Side-chain substitutions in a nanobody against a helix-turn-helix protein

The target was a TFIIEalpha/SarR/Rpc3 HTH domain-containing protein, possibly represented by a single domain.

Target sequence: MKKLFVKALINVFGMDKEDAVAVARTVENVFDGKEEVEDMSIDKHVRSLFYELHRERLLKLRREEYKKKGKYIRKYYWSFNYEAIREEAYREHKEDEYRIYHRLPESAWLVHSYTT

The binder was a 126-residue nanobody, numbered sequentially along its chain.

Starting sequence: EVQLLESGGGEVQPGGSLRLSCAASGFYVVFRLMSWYRQAPGKQREWVSTISLALKTYYAESVKGRFTISRDNAKNTLYLQMSSLRAEDTAVYYCAAIRRLRTSGRHTSPSFWDYWGQGTLVTVKP

In silico complex, binder last:
Amino acid sequence: MKKLFVKALINVFGMDKEDAVAVARTVENVFDGKEEVEDMSIDKHVRSLFYELHRERLLKLRREEYKKKGKYIRKYYWSFNYEAIREEAYREHKEDEYRIYHRLPESAWLVHSYTT
Amino acid sequence: EVQLLESGGGEVQPGGSLRLSCAASGFYVVFRLMSWYRQAPGKQREWVSTISLALKTYYAESVKGRFTISRDNAKNTLYLQMSSLRAEDTAVYYCAAIRRLRTSGRHTSPSFWDYWGQGTLVTVKP
């Protein structure tokens, strides 16, 4: 799943591999092998990343409500959207068109090969 | 609300050095592409340098070996260390950031960037 997540990040965001690996490692460290993590337990910098990933449907956010002493408590939990990650990881892209059409140095482009 | 605030500009002799800072608020620099641009009087805004999420750096040919882009995630600040300054480096220097995590596109084009600072003037005396 980690390799598929890296590939999904490359395809969705146009990241180069080094950037995608850095993002994936950050997210993996928060989950630490768990299926879900509570939103309030996540560092504020990383939580902003989680919302970006959720906007692109790579992470899911689940609401849980329960009653404690007559009051409703709401908690939010993050998880991987494995179906969306798999779909994006296998999506075909035409990345080379950006370089060919503009004839710019490679340093002018951040869109990289979709190979891993 | 997003704000970028440049500082560190000033007057310097040829061959001198300056360090520019760009303090960011309203977002965290650690997960954003960021860049420096400059604009000399009567000229178009020109790309200078870009730093990626994984700290990969890119430089315009005219500044390679003389300028170094970096950032401090704890201070939420982007830097440009300039050395061996020349008269042609005289310009207003701007920092820029992208709104989304998205990193695809031509980052040497001003239209790539969503947020800009007010600029800081660097003058290299003749």

The site included two largely helical stretches of the target, F13 to T26 and K44 to E56, which mix hydrophobic and charged side chains. The starting nanobody also reached a segment around target W109 and L110. Every structure and outcome here reflects a computed view of the interface rather than a laboratory measurement.

Each mutant was made from, and compared with, the best design so far, called the reference. Residues belong to the binder unless marked as the target's.

1. Substituting F to Q at position 31 and L to I at position 53 was expected to leave affinity about the same, so the starting design remained the reference. In CDR1, F31 had rested against target T26 and L49; glutamine kept the latter contact and hydrogen-bonded to the backbone of target H45. In CDR2, I53 added contact with target V23, while K56 lost its salt bridge to target D16. Gains and losses may have cancelled.

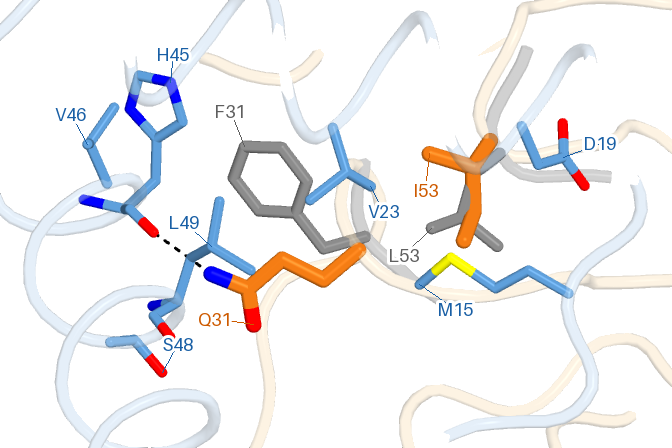
F to Q at 31 and L to I at 53, with old side chains gray, new ones orange, and target residues including V23, H45 and L49 blue. Only one of the repeated predictions is pictured each time, with dashes for its possible hydrogen bonds; only those that persist from model to model count as bonds in the text.

2. The mutant with Y to W at position 28, R to I at 106 and H to A at 107 was expected to reduce affinity greatly. Y28 had lain against target K44, H45 and S48, while R106 and H107 in CDR3 both met target W109. The mutant could not be placed reliably, but the larger indole may have fitted poorly against the helix.

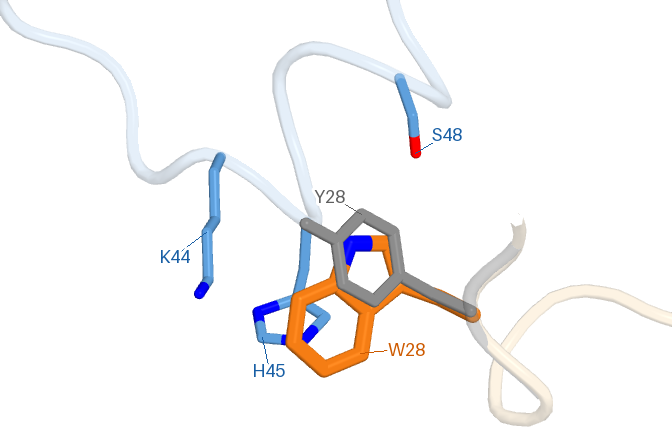
Y to W at 28, overlaid on the reference pose beside target K44, H45 and S48.

3. Changing Y to S at position 28, R to N at 32 and S to F at 104 brought a large predicted reduction in affinity. No dependable binding geometry emerged. Serine probably could not replace the aromatic packing of Y28, and neutral asparagine could not reproduce the salt bridge from R32 to target E52. S104 had only grazed the target.

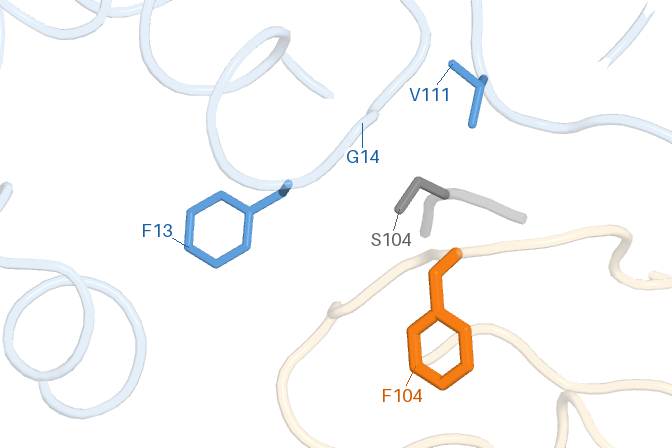
S to F at 104, overlaid on the reference pose near target G14 and V111.

4. Together, L to N at position 33, L to E at 53 and G to L at 105 were expected to reduce affinity sharply. L33 had touched target L110, to which G105 made a backbone hydrogen bond. The new contacts were uncertain, but L53 had sat against target D19, where a glutamate could cause charge repulsion.

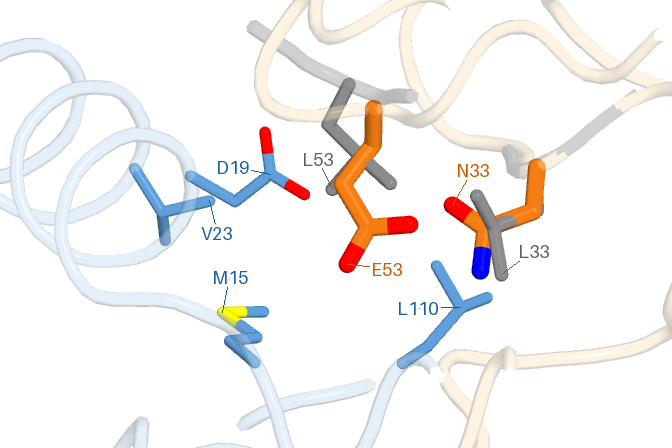
L to E at 53 and L to N at 33, overlaid on the reference pose near target D19 and L110.

5. With Y to V at position 58 and L to I at 101, expected affinity fell steeply. Y58 had contacted target L110, and L101 had nestled against target F13 and M15. Both replacements branch close to the backbone, which might have spoiled the fit, although no trustworthy model showed this.

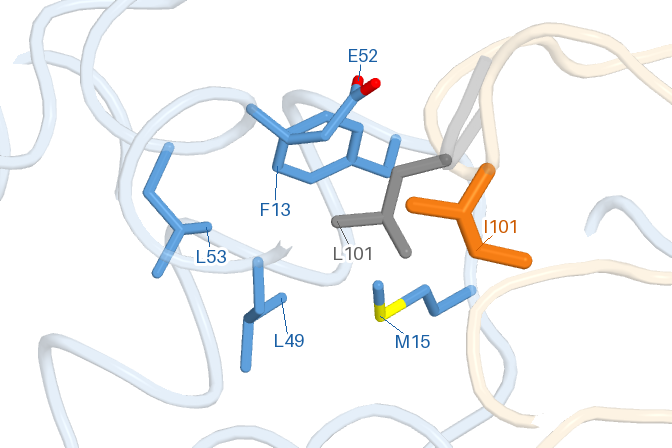
L to I at 101, overlaid on the reference pose among target F13, M15 and L49.

6. Substituting R to D at position 106 and H to Y at 107 made little difference to predicted affinity, and neither was kept. The nanobody shifted, both positions lost their contacts around target W109, and T103 ceased packing against target M15. The original contacts of these two positions therefore seemed dispensable.

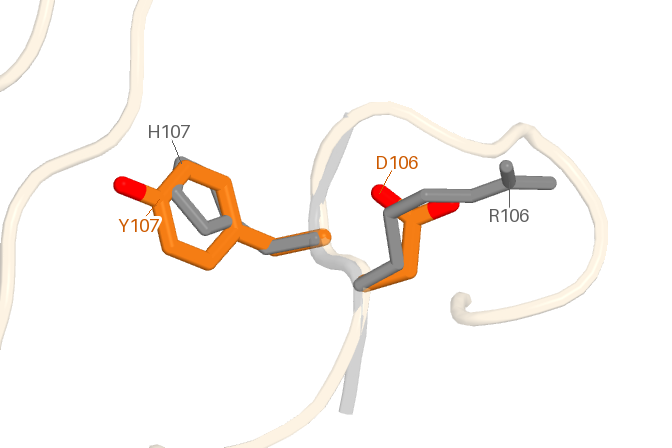
H to Y at 107 and R to D at 106, with the old binder overlaid on the new pose and no target residue close enough to draw.

7. The combination of T to A at position 103, R to G at 106 and H to G at 107 was expected to reduce affinity. T103 had hydrogen-bonded to the backbone of target G14. The mutant's placement was unresolved; losing the hydroxyl or loosening CDR3 with adjacent glycines could have been responsible.

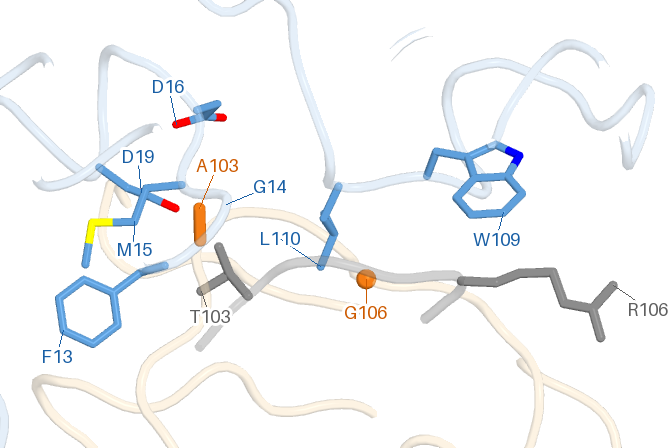
T to A at 103 and R to G at 106, overlaid on the reference pose near target G14, M15 and W109.

8. Changing A to R at position 54, Y to S at 58 and T to Q at 103 was expected to reduce affinity substantially. A54 had fitted against target E18 and D19. Arginine might have been too bulky there despite its complementary charge, but without a reliable structure this could not be separated from losing the Y58 ring or T103 hydroxyl.

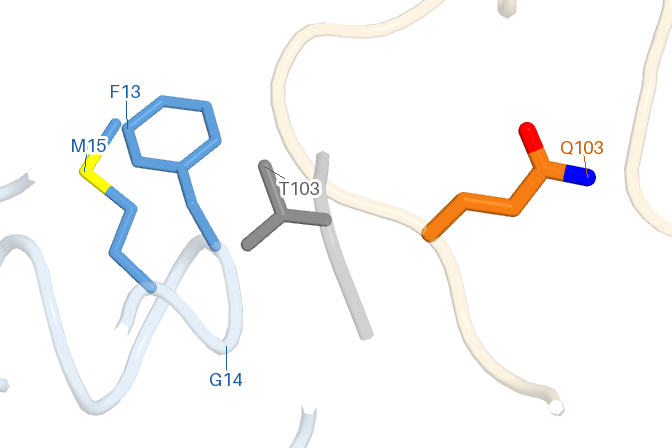
T to Q at 103, overlaid on the reference pose beside target F13, G14 and M15.

9. After L to I at position 33, S to R at 104 and P to E at 110, predicted affinity was essentially unchanged, and the reference stood. In a shifted pose, position 33 exchanged target L110 for target Y101, while R104 and E110 made little or no contact. New packing elsewhere, against target H45 and W109, brought no evident net benefit.

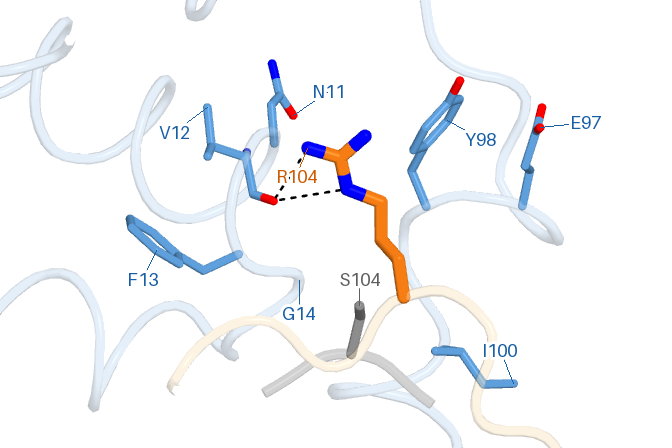
S to R at 104 near target N11, V12 and E97.

10. Pairing R to Y at position 32 with S to T at 104 was expected to reduce affinity severely. The complex could not be modelled with confidence. Since S104 had made only marginal contact, losing the salt bridge to target E52 seemed the likelier cause.

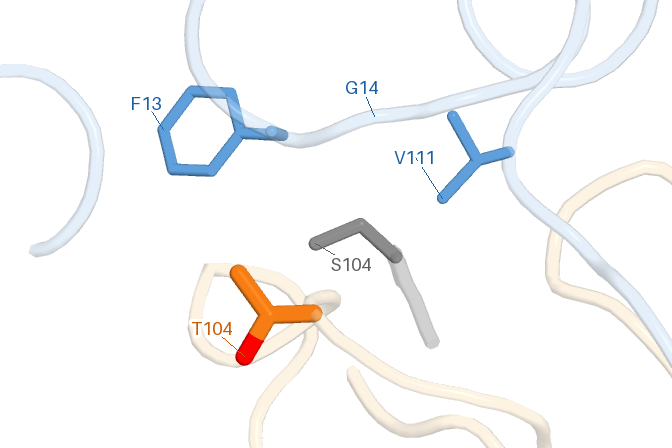
S to T at 104, overlaid on the reference pose near target F13, G14 and V111.

11. Substituting L to I at position 53 and A to G at 54 reduced expected affinity. The new arrangement was uncertain, but I53 had been tolerated in mutant 1. Suspicion thus fell on glycine, which adds flexibility and lacks the methyl group that had faced target E18 and D19.

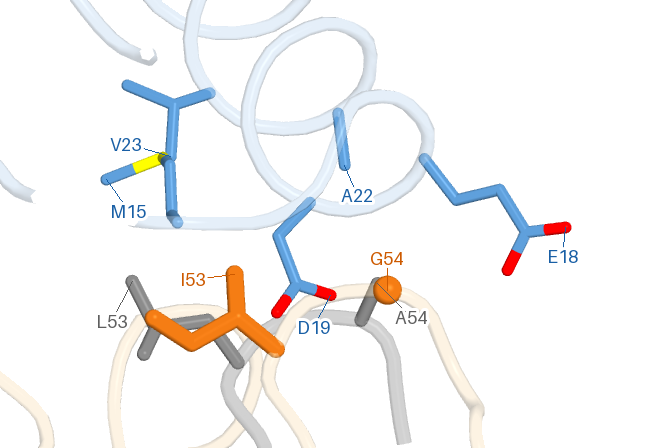
A to G at 54 and L to I at 53 beside target E18, D19 and V23.

12. The mutant with V to E at position 30, S to N at 52 and R to A at 99 was expected to enhance affinity and became the reference. E30 hydrogen-bonded to target H45, where valine had made no lasting contact. N52 bonded to both target E18 and D19, whereas serine had reached only the latter; A99 gave up a glancing contact with target E52. As the pose shifted, R102 met target F13 and K56 lost its bridge to target D16. The added hydrogen bonds plausibly outweighed the losses.

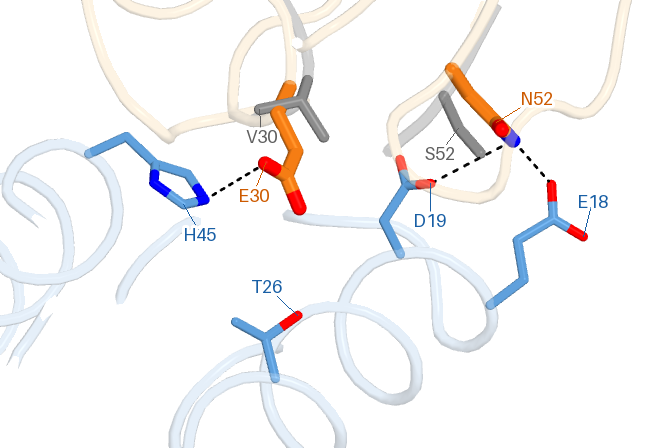
S to N at 52 and V to E at 30 with target E18, D19 and H45.

13. Changing R to K at position 32, L to I at 101 and G to N at 105 was expected to reduce affinity greatly. No convincing pose remained. G105 had been peripheral, but R32 had paired with target E52, and L101 had touched target F13, M15 and L49. Preserving charge and hydrophobicity may be insufficient where reach and shape matter.

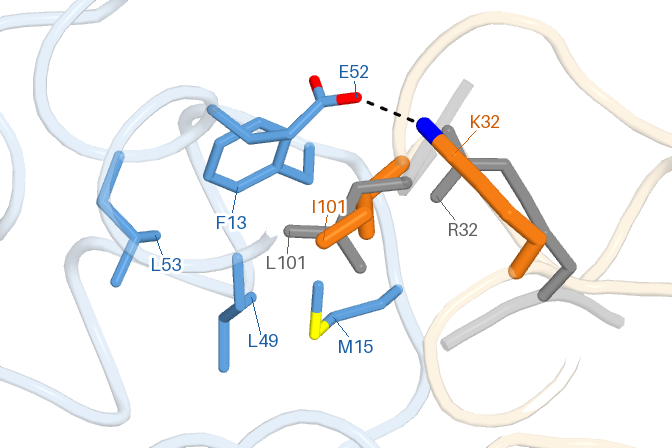
L to I at 101 and R to K at 32 near target F13, L49 and E52.

14. With L to E at position 53, Y to T at 58 and R to S at 102, predicted affinity dropped far below that of the reference. R102 had leaned on target F13, while Y58 had only brushed target E18. Repulsion between E53 and target D19 was again plausible, though the new geometry was undetermined.

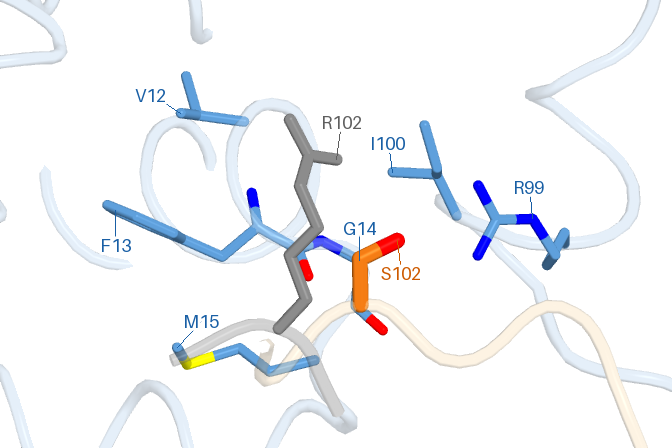
R to S at 102, overlaid on the reference pose near target F13 and G14.

15. Substituting N to S at position 52, Y to N at 58 and R to D at 106 was expected to enhance affinity greatly, and all three were carried forward. The pose moved again. S52 bonded only to target D19, N58 and D106 made no persistent contact where their predecessors had made little, and R102 left target F13. These contact changes did not explain the gain.

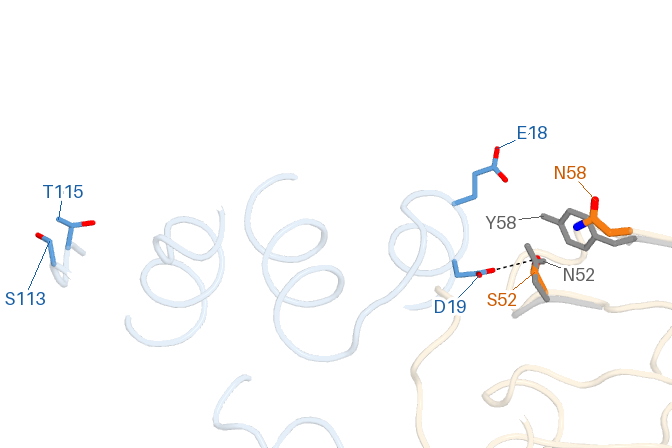
N to S at 52 and Y to N at 58, with target E18, D19, S113 and T115.

16. Combining R to I at position 102 with T to Q at 103 was expected to reduce affinity. R102 had rested on target G14, whereas isoleucine only skimmed target F13. T103 had hydrogen-bonded to target G14, D16 and D19; glutamine made just a backbone bond to target F13, and S104 lost its bonds to target G14. The short, hydroxyl-bearing threonine probably suited this loop better.

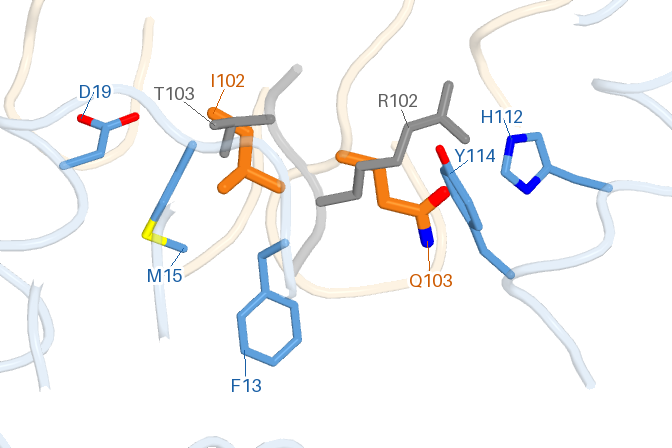
T to Q at 103 and R to I at 102 near target F13, M15 and D19, with the old binder overlaid on the new pose.

17. Changing S to N at position 52 and R to G at 100 enhanced expected affinity, and both were kept. N52 regained the hydrogen bond to target E18 alongside that to target D19. G100 lightly approached target E52, where arginine had held no stable contact. A54, L101 and R102 lost contacts with target D19, M15 and G14, respectively. Either the amide's reach or a freer CDR3 could have helped.

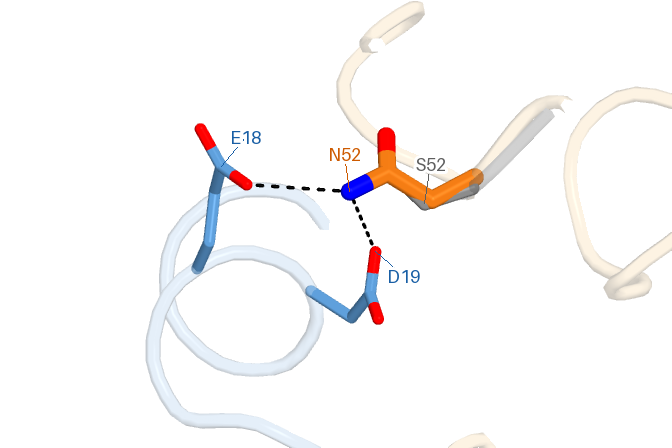
S to N at 52 beside target E18 and D19.

Mutant 17 was the best design overall, with a confidently modelled interface and far higher predicted affinity than the start. It carried the new residues E30, N52, N58, A99, G100 and D106.

Final sequence: EVQLLESGGGEVQPGGSLRLSCAASGFYVEFRLMSWYRQAPGKQREWVSTINLALKTNYAESVKGRFTISRDNAKNTLYLQMSSLRAEDTAVYYCAAIAGLRTSGDHTSPSFWDYWGQGTLVTVKP

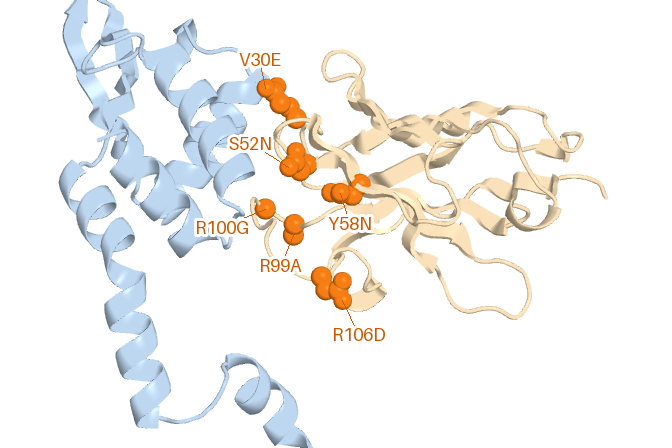
The final complex, with the target pale blue, the binder pale orange and side chains differing from the start as orange spheres.

The predictions favored a CDR1 with aromatic Y28 and F31 against the helix bearing target H45 and L49, E30 bonding to that histidine, and R32 pairing with target E52. Around target E18 and D19, they favored a hydrogen-bonding asparagine or serine at 52, an aliphatic residue at 53 and alanine at 54, with K56 supplying a salt bridge. In CDR3, they favored L101 against target F13 and L49, and small, polar T103 and S104 along the target's G14 to D16 loop.

Every gain removed a CDR3 arginine that made little contact, although no substitution was tested alone. With the same caution, the predictions argued against replacing Y28, R32, A54, L101, R102 or T103, and against placing an acidic side chain at position 53.